Interviewer: What is the target, and where does the binder sit?

Designer: It is a thioredoxin family protein from Thermoprotei. The binder, a nanobody, is modelled against a patch of loops and helices bearing aromatic and charged side chains. All the structures and binding outcomes here come from computation, not from measurement.

Interviewer: The target sequence is: MGKPVKVIYVGADWAPFNDKLKRLCQEFAASKGLAFEERNEDFVFLTKYGEKDELGGADIPQVFIGYDDGTVKHVLTKVPIAGASPDFEEARKRLEKALGE

The starting nanobody is: QVQLQESGGGLVQPGGSLRLSCAASGFTSSILSMYWVRQAPEKGLEWVSTIKLKTGSTYYKDSVKGRFTVSRDNAKNTLYLQMNSLKPEDAAQYYCATEDEDELDSFYRGQGTQVTVSS

Backbone model:
Amino acid sequence: MGKPVKVIYVGADWAPFNDKLKRLCQEFAASKGLAFEERNEDFVFLTKYGEKDELGGADIPQVFIGYDDGTVKHVLTKVPIAGASPDFEEARKRLEKALGE
Amino acid sequence: QVQLQESGGGLVQPGGSLRLSCAASGFTSSILSMYWVRQAPEKGLEWVSTIKLKTGSTYYKDSVKGRFTVSRDNAKNTLYLQMNSLKPEDAAQYYCATEDEDELDSFYRGQGTQVTVSS
């Protein structure tokens, strides 16, 4: 993979936790000097690059890192759940881990 | 304080219908959407539908589109989920849920109501 250049957020305003996860990704990108790219309900992108469930469908939102060589790396699908609550710290850890290689 | 209470679940045959109710109270101005989610045994929470409280716009998971309808009665502060043409894969504990946009980890839901599609 080349050098990371952007965080790609594929979301929908009707998805649970969308605005909070999007903000986390925006802030993460800014903190790392990466661009932030939002794709609204871009299911074509999800078909090409996204994580698929056992039926071949792609859930939303999904988060990726884009590299300067054109590589797209999947980072997470929906905010992780711990018990009955969203775990935004785990989401941030996955973003950090994906960048640190 | 946000309070949600689901009711209306039960046992139905395949192809049957149920209407779930969600009594809601304690909403702040930072609560903008309500959700129906469900959980089958040994599975995670699955999103079913969303209603945007300001506009009334509704959205559905593809597998329920055309069979389920979310609606609300503003006078009673109640959200409904009309479920038609029920299938065995719809069997789950159903929750109405929301989040407060100003409270990062918030996920409010009731105790749920069980939908069982018989054999």

Numbering runs sequentially along each chain, without an antibody scheme. What touches what?

Designer: The nanobody's Trp47, Thr50 and Tyr59 gather around target Trp14, while its Tyr35 and Trp47 meet target Pro16. Its CDR3 loop engages target Phe17, Lys20 and Phe88. Each step alters the best nanobody so far, which we call the reference.

Interviewer: We begin with serine 33 to alanine, in CDR1.

Designer: Ser33 has no steady target contact. The swap is predicted to weaken binding, so serine stays. Alanine makes no contact either, and although nanobody Lys52 gains a salt bridge to target Asp13, the contacts don't explain the decline.

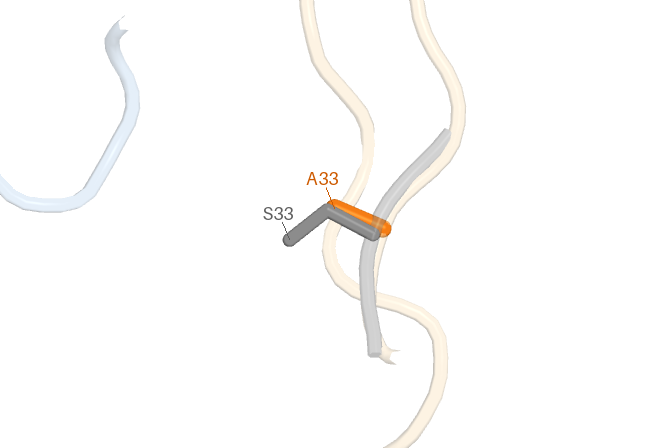
Serine 33 to alanine, with the old side chain gray and the new one orange; target residues, blue in close-ups, are too distant to appear. The close-ups each come from a single predicted structure, whose polar contacts are dashed; some don't hold up in repeat predictions, and the text doesn't count them.

Interviewer: What about serine 57 to lysine, in CDR2?

Designer: Ser57 also lacks a steady partner on the target. Lysine is predicted to strengthen binding and joins the reference. It forms no lasting contact itself, leaving the reason unclear.

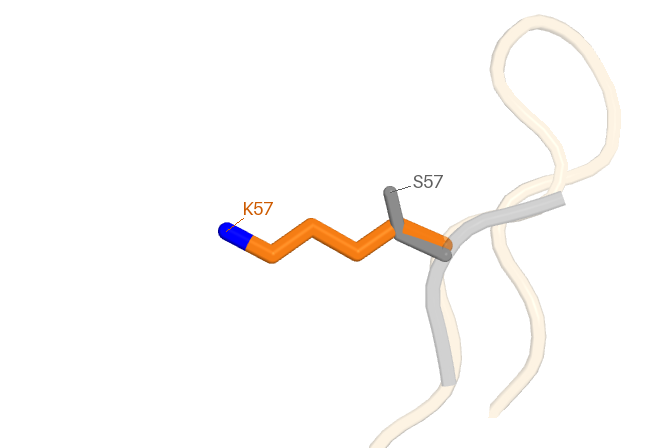
Serine 57 to lysine, with no target residue near enough to draw.

Interviewer: And glutamate 99 to glycine, in CDR3?

Designer: Glu99 rests against target Phe17, hydrogen-bonds to its backbone and forms a salt bridge with target Lys20. Predicted binding weakens sharply, and the reference stands. The complex has no reliable pose, plausibly because glycine removes those side-chain interactions and loosens the loop.

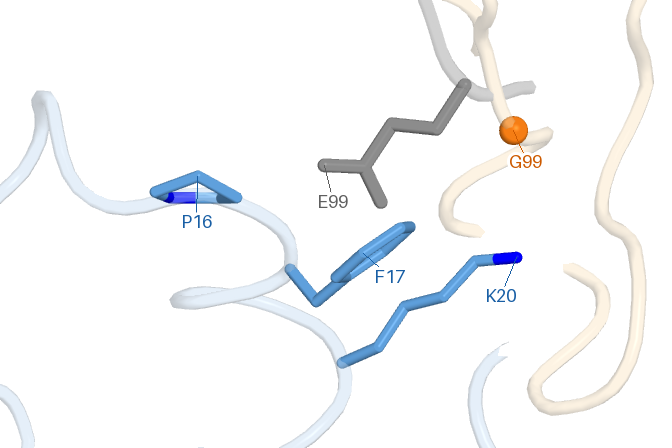
Glutamate 99 to glycine, beside target Pro16, Phe17 and Lys20.

Interviewer: Next come glutamate 101 to tyrosine and serine 106 to histidine.

Designer: Glu101 lies near the like-charged target Asp19, and Ser106 hydrogen-bonds to target Lys20. Together the swaps are predicted to weaken binding greatly, so neither stays. The nanobody cannot be placed with confidence. Histidine may crowd the lysine, but either swap could be responsible.

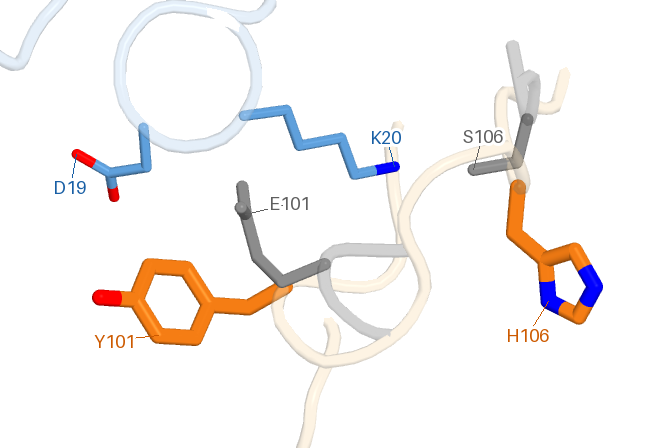
Glutamate 101 to tyrosine and serine 106 to histidine, with target Asp19 and Lys20.

Interviewer: How does leucine 104 to valine fare?

Designer: Leu104 lies against target Lys20 and Phe88, and its backbone hydrogen-bonds to that lysine. Valine is predicted to weaken binding considerably and is dropped. The backbone bond survives but the packing disappears, suggesting that the shorter side chain cannot reach.

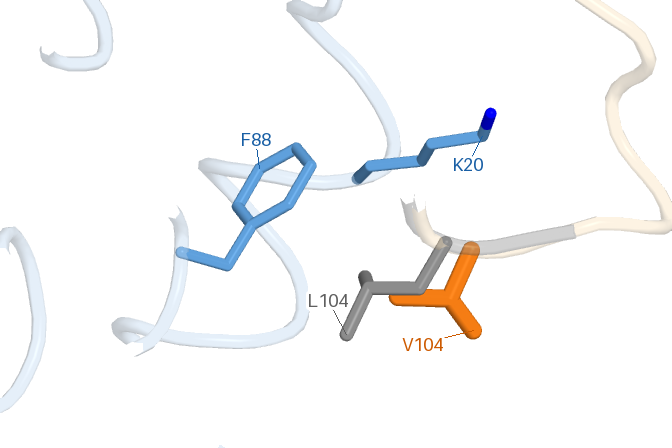
Leucine 104 to valine, near target Lys20 and Phe88.

Interviewer: This step pairs serine 29 to proline with phenylalanine 107 to tryptophan.

Designer: Ser29, in CDR1, has no steady target contact; Phe107, in CDR3, touches target Phe17. The pair is predicted to strengthen binding, and both enter the reference. Trp107 spans target Pro16 and Phe17, and nanobody Asp105 gains a hydrogen bond to the backbone of target Phe88. The broader ring may cover more nonpolar surface, though Pro29, still without a contact, could help by stiffening its loop.

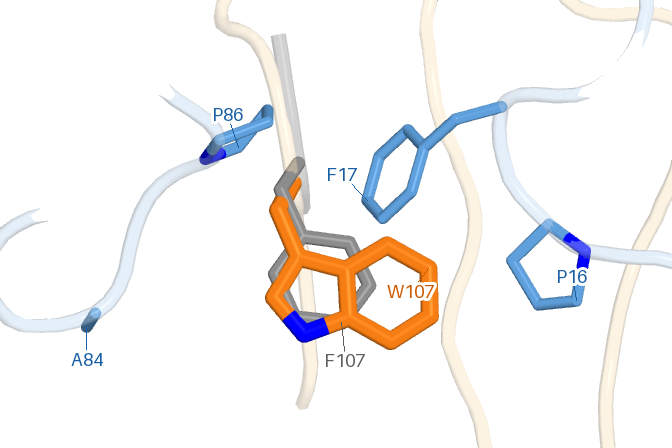
Phenylalanine 107 to tryptophan, among target Pro16, Phe17, Ala84 and Pro86.

Interviewer: What of tyrosine 35 to phenylalanine with glutamate 99 to glutamine?

Designer: Tyr35, in CDR1, sits against target Pro16, while Glu99 holds target Phe17 and Lys20. Binding is predicted to weaken drastically, and both swaps are discarded. No dependable pose emerges. Losing the hydroxyl, the charge that pairs with the lysine, or both could account for it.

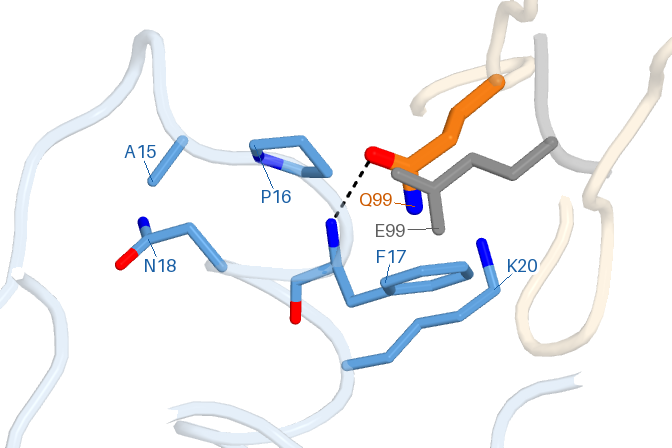
Glutamate 99 to glutamine, with target residues including Pro16, Phe17 and Lys20.

Interviewer: Then tyrosine 59 to alanine, with leucine 104 to phenylalanine?

Designer: Tyr59, in CDR2, leans on target Trp14, and Leu104 on target Lys20 and Phe88. The prediction is much weaker binding, so the reference holds. Both replacements keep those partners, but nanobody Asp105 loses its bond to target Phe88. Alanine may cover too little, or the bulkier ring may shift CDR3.

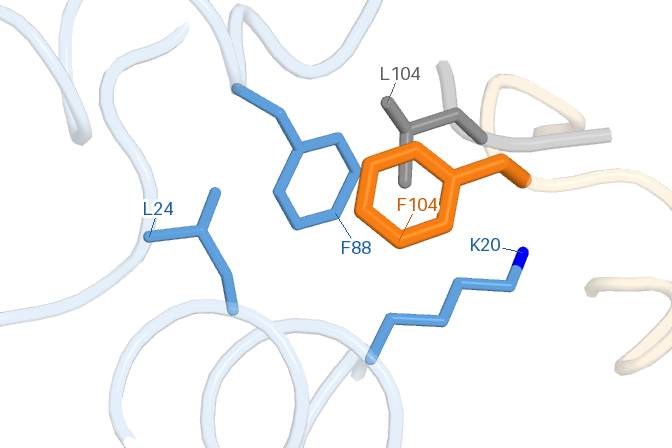
Leucine 104 to phenylalanine, beside target Lys20, Leu24 and Phe88.

Interviewer: Now leucine 32 to threonine and aspartate 105 to asparagine.

Designer: Leu32, in CDR1, has no regular target partner. Asp105 touches target Pro86 and bonds to the backbone of target Phe88. These swaps are predicted to strengthen binding, and both carry forward. Their contacts are unchanged and don't explain the gain. Removing a negative charge near target Asp87 might help, but neither swap is tested alone.

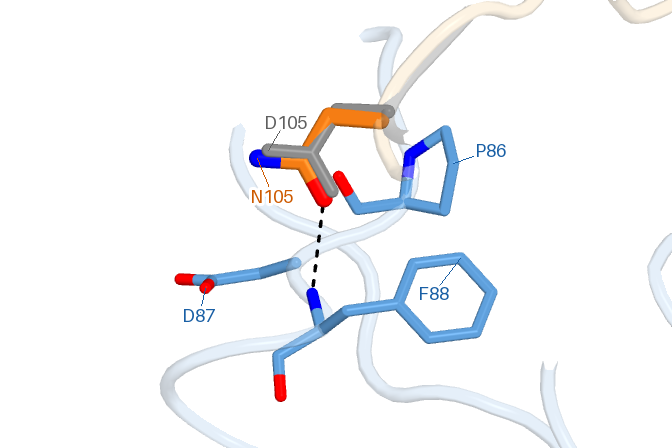
Aspartate 105 to asparagine, alongside target Pro86, Asp87 and Phe88.

Interviewer: What happens with tyrosine 35 to phenylalanine plus aspartate 100 to methionine?

Designer: Tyr35 meets target Pro16, and the backbone of Asp100 bonds to target Lys20. This combination is predicted to weaken binding severely and is set aside. The pose becomes uncertain. That happens in both steps containing Phe35, which hints that the hydroxyl matters without isolating it.

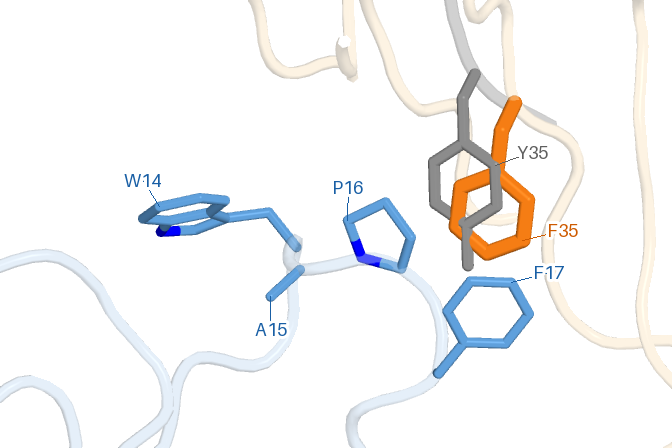
Tyrosine 35 to phenylalanine, with target Trp14, Ala15, Pro16 and Phe17.

Interviewer: And glutamate 101 to glutamine by itself?

Designer: In the current reference, Glu101 remains near target Asp19 and also makes a salt bridge and a backbone hydrogen bond with target Arg23. Predicted binding is essentially unchanged, so glutamate stays. Glutamine keeps the backbone bond, and nanobody Glu99 gains packing against target Lys20. Losing an attraction and a repulsion together may balance out.

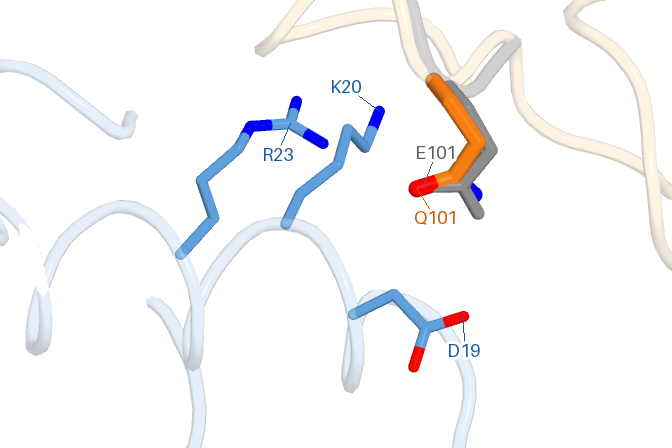
Glutamate 101 to glutamine, near target Asp19, Lys20 and Arg23.

Interviewer: How about tyrosine 59 to methionine and serine 106 to glutamine?

Designer: Tyr59 contacts target Trp14, and Ser106 bonds to target Lys20. A large weakening of binding is predicted, and neither is kept. With no trustworthy pose, I can only suggest that the tryptophan prefers an aromatic neighbour, or that glutamine is too long beside the lysine.

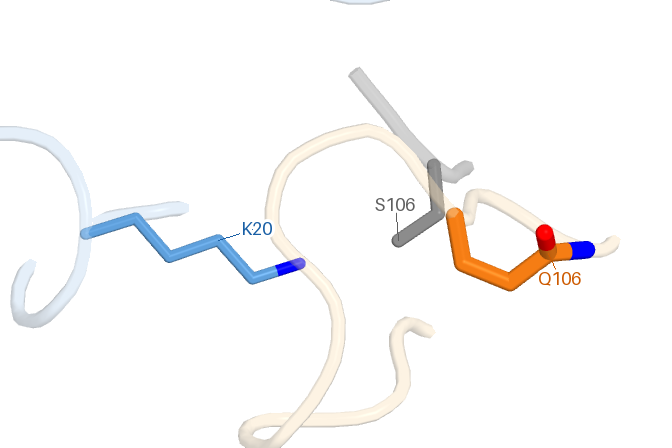
Serine 106 to glutamine, next to target Lys20.

Interviewer: Take glutamate 99 to methionine with glutamate 101 to asparagine.

Designer: These glutamates form salt bridges with target Lys20 and Arg23 respectively, and Glu99 also bonds to target Phe17. The step is predicted to weaken binding greatly, leaving the reference intact. Met99 nestles against target Phe17, Lys20 and Phe88, and Asn101 keeps its backbone bond, but those bridges and the Phe17 bond vanish. Target Lys20 also loses nanobody Ser106's bond and Leu104's packing, while Trp107 leaves target Pro16. New bridges from nanobody Lys52 and Asp102, to target Asp19 and Arg23 respectively, apparently cannot compensate.

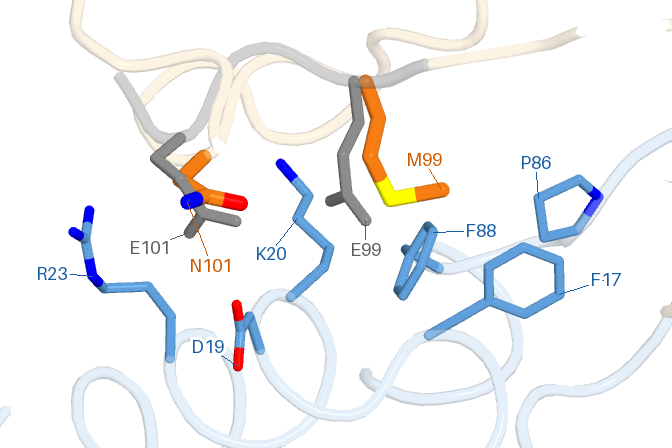
Glutamate 99 to methionine and glutamate 101 to asparagine, with the old binder overlaid on the new pose near target Phe17, Asp19, Lys20, Arg23 and Phe88.

Interviewer: What follows from leucine 104 to isoleucine and asparagine 105 to methionine?

Designer: Leu104 contacts target Lys20 and Phe88; Asn105 contacts target Pro86 and Phe88. Modelled binding becomes far weaker, so both swaps are rejected. The replacements only graze those partners, and nanobody Trp107 loses target Pro16. Altered branching or the missing amide may unseat the loop.

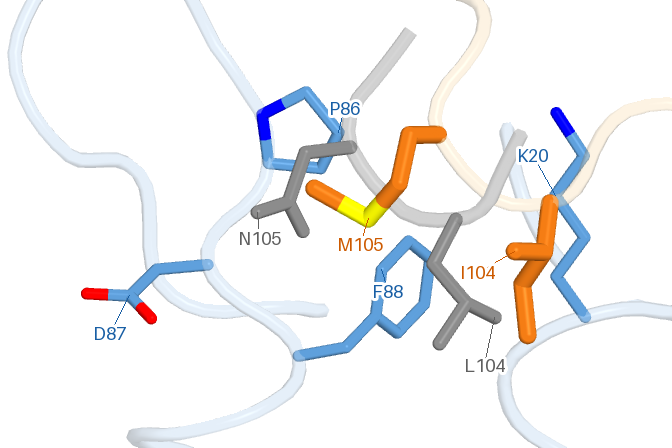
Leucine 104 to isoleucine and asparagine 105 to methionine, with target Lys20, Pro86, Asp87 and Phe88.

Interviewer: And tyrosine 35 to tryptophan?

Designer: Tyr35 rests on target Pro16. Tryptophan is predicted to weaken binding sharply, so tyrosine remains. The new ring still meets the proline, but nanobody Glu99 loses its bond to target Phe17, and Leu104 loses hold of target Lys20. The extra bulk probably displaces CDR3.

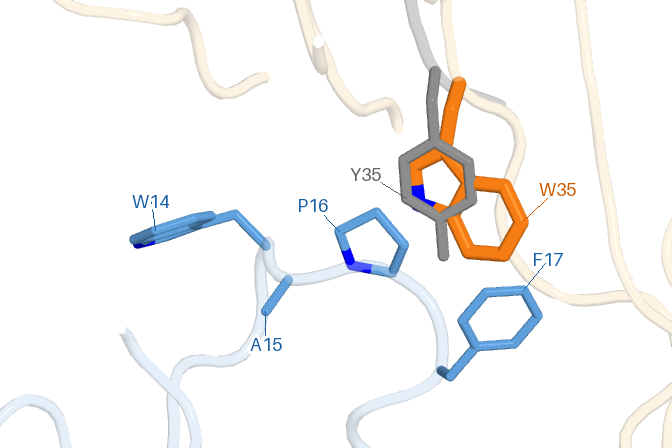
Tyrosine 35 to tryptophan, beside target Trp14, Ala15, Pro16 and Phe17.

Interviewer: What does tryptophan 107 to valine do?

Designer: Trp107 covers target Pro16 and Phe17. The swap is predicted to weaken binding by a wide margin and is not adopted. No convincing pose remains, probably because valine is too small to cover those rings.

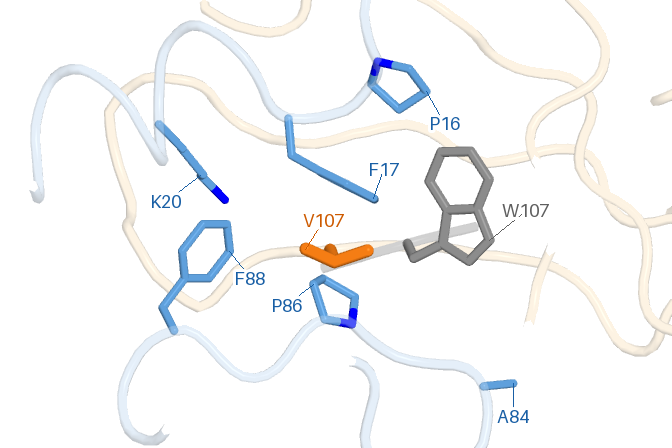
Tryptophan 107 to valine, with target residues including Pro16, Phe17 and Pro86.

Interviewer: And leucine 104 to glutamate with tryptophan 107 to phenylalanine?

Designer: Leu104 presses against target Lys20 and Phe88, and Trp107 against target Pro16 and Phe17. Binding is predicted to be much weaker, and the reference stays. Glu104 keeps only the backbone bond, forming no salt bridge with the lysine. Phe107 reaches only target Phe17, and nanobody Asn105 loses its bond to target Phe88. Reduced nonpolar contact at either position could be the cause.

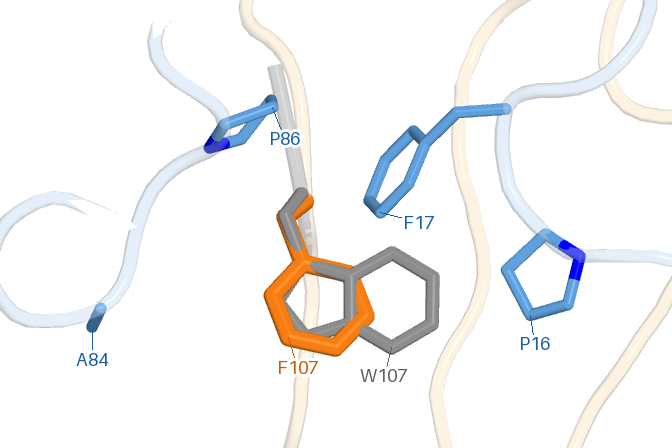
Tryptophan 107 to phenylalanine, near target Pro16, Phe17, Ala84 and Pro86.

Interviewer: Which design comes out best overall?

Designer: The one carrying serine 29 to proline, leucine 32 to threonine, serine 57 to lysine, aspartate 105 to asparagine and phenylalanine 107 to tryptophan. It has a confidently modelled interface and is predicted to bind far more strongly than the start.

Its sequence is: QVQLQESGGGLVQPGGSLRLSCAASGFTPSITSMYWVRQAPEKGLEWVSTIKLKTGKTYYKDSVKGRFTVSRDNAKNTLYLQMNSLKPEDAAQYYCATEDEDELNSWYRGQGTQVTVSS

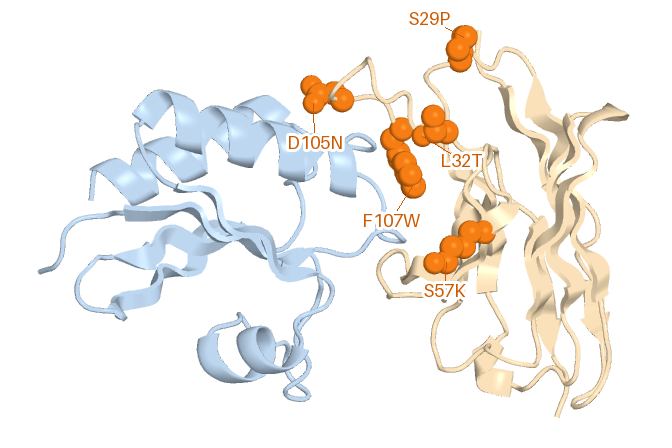
The whole final complex, with the target pale blue, the nanobody pale orange and side chains that differ from the start as orange spheres.

Interviewer: So what does this target want from a binder?

Designer: The predictions favor aromatic cover over target Trp14, Pro16 and Phe17, supplied by the nanobody's Tyr35, Trp47, Tyr59 and Trp107. Around target Lys20, they favor a negative charge at nanobody position 99, backbone hydrogen bonds from CDR3 and probably a small polar serine at 106. Leucine at 104 has the reach to meet both that lysine and target Phe88, whose backbone bonds to asparagine at 105. Position 101 tolerates glutamine in place of glutamate.

They argue against stripping the side chain from 99, shrinking 104 or 107, or enlarging 35. Paired swaps also caution, less directly, against neutralizing 99, removing the hydroxyl at 35, replacing 59 or 106, or giving 104 a different shape or a charge.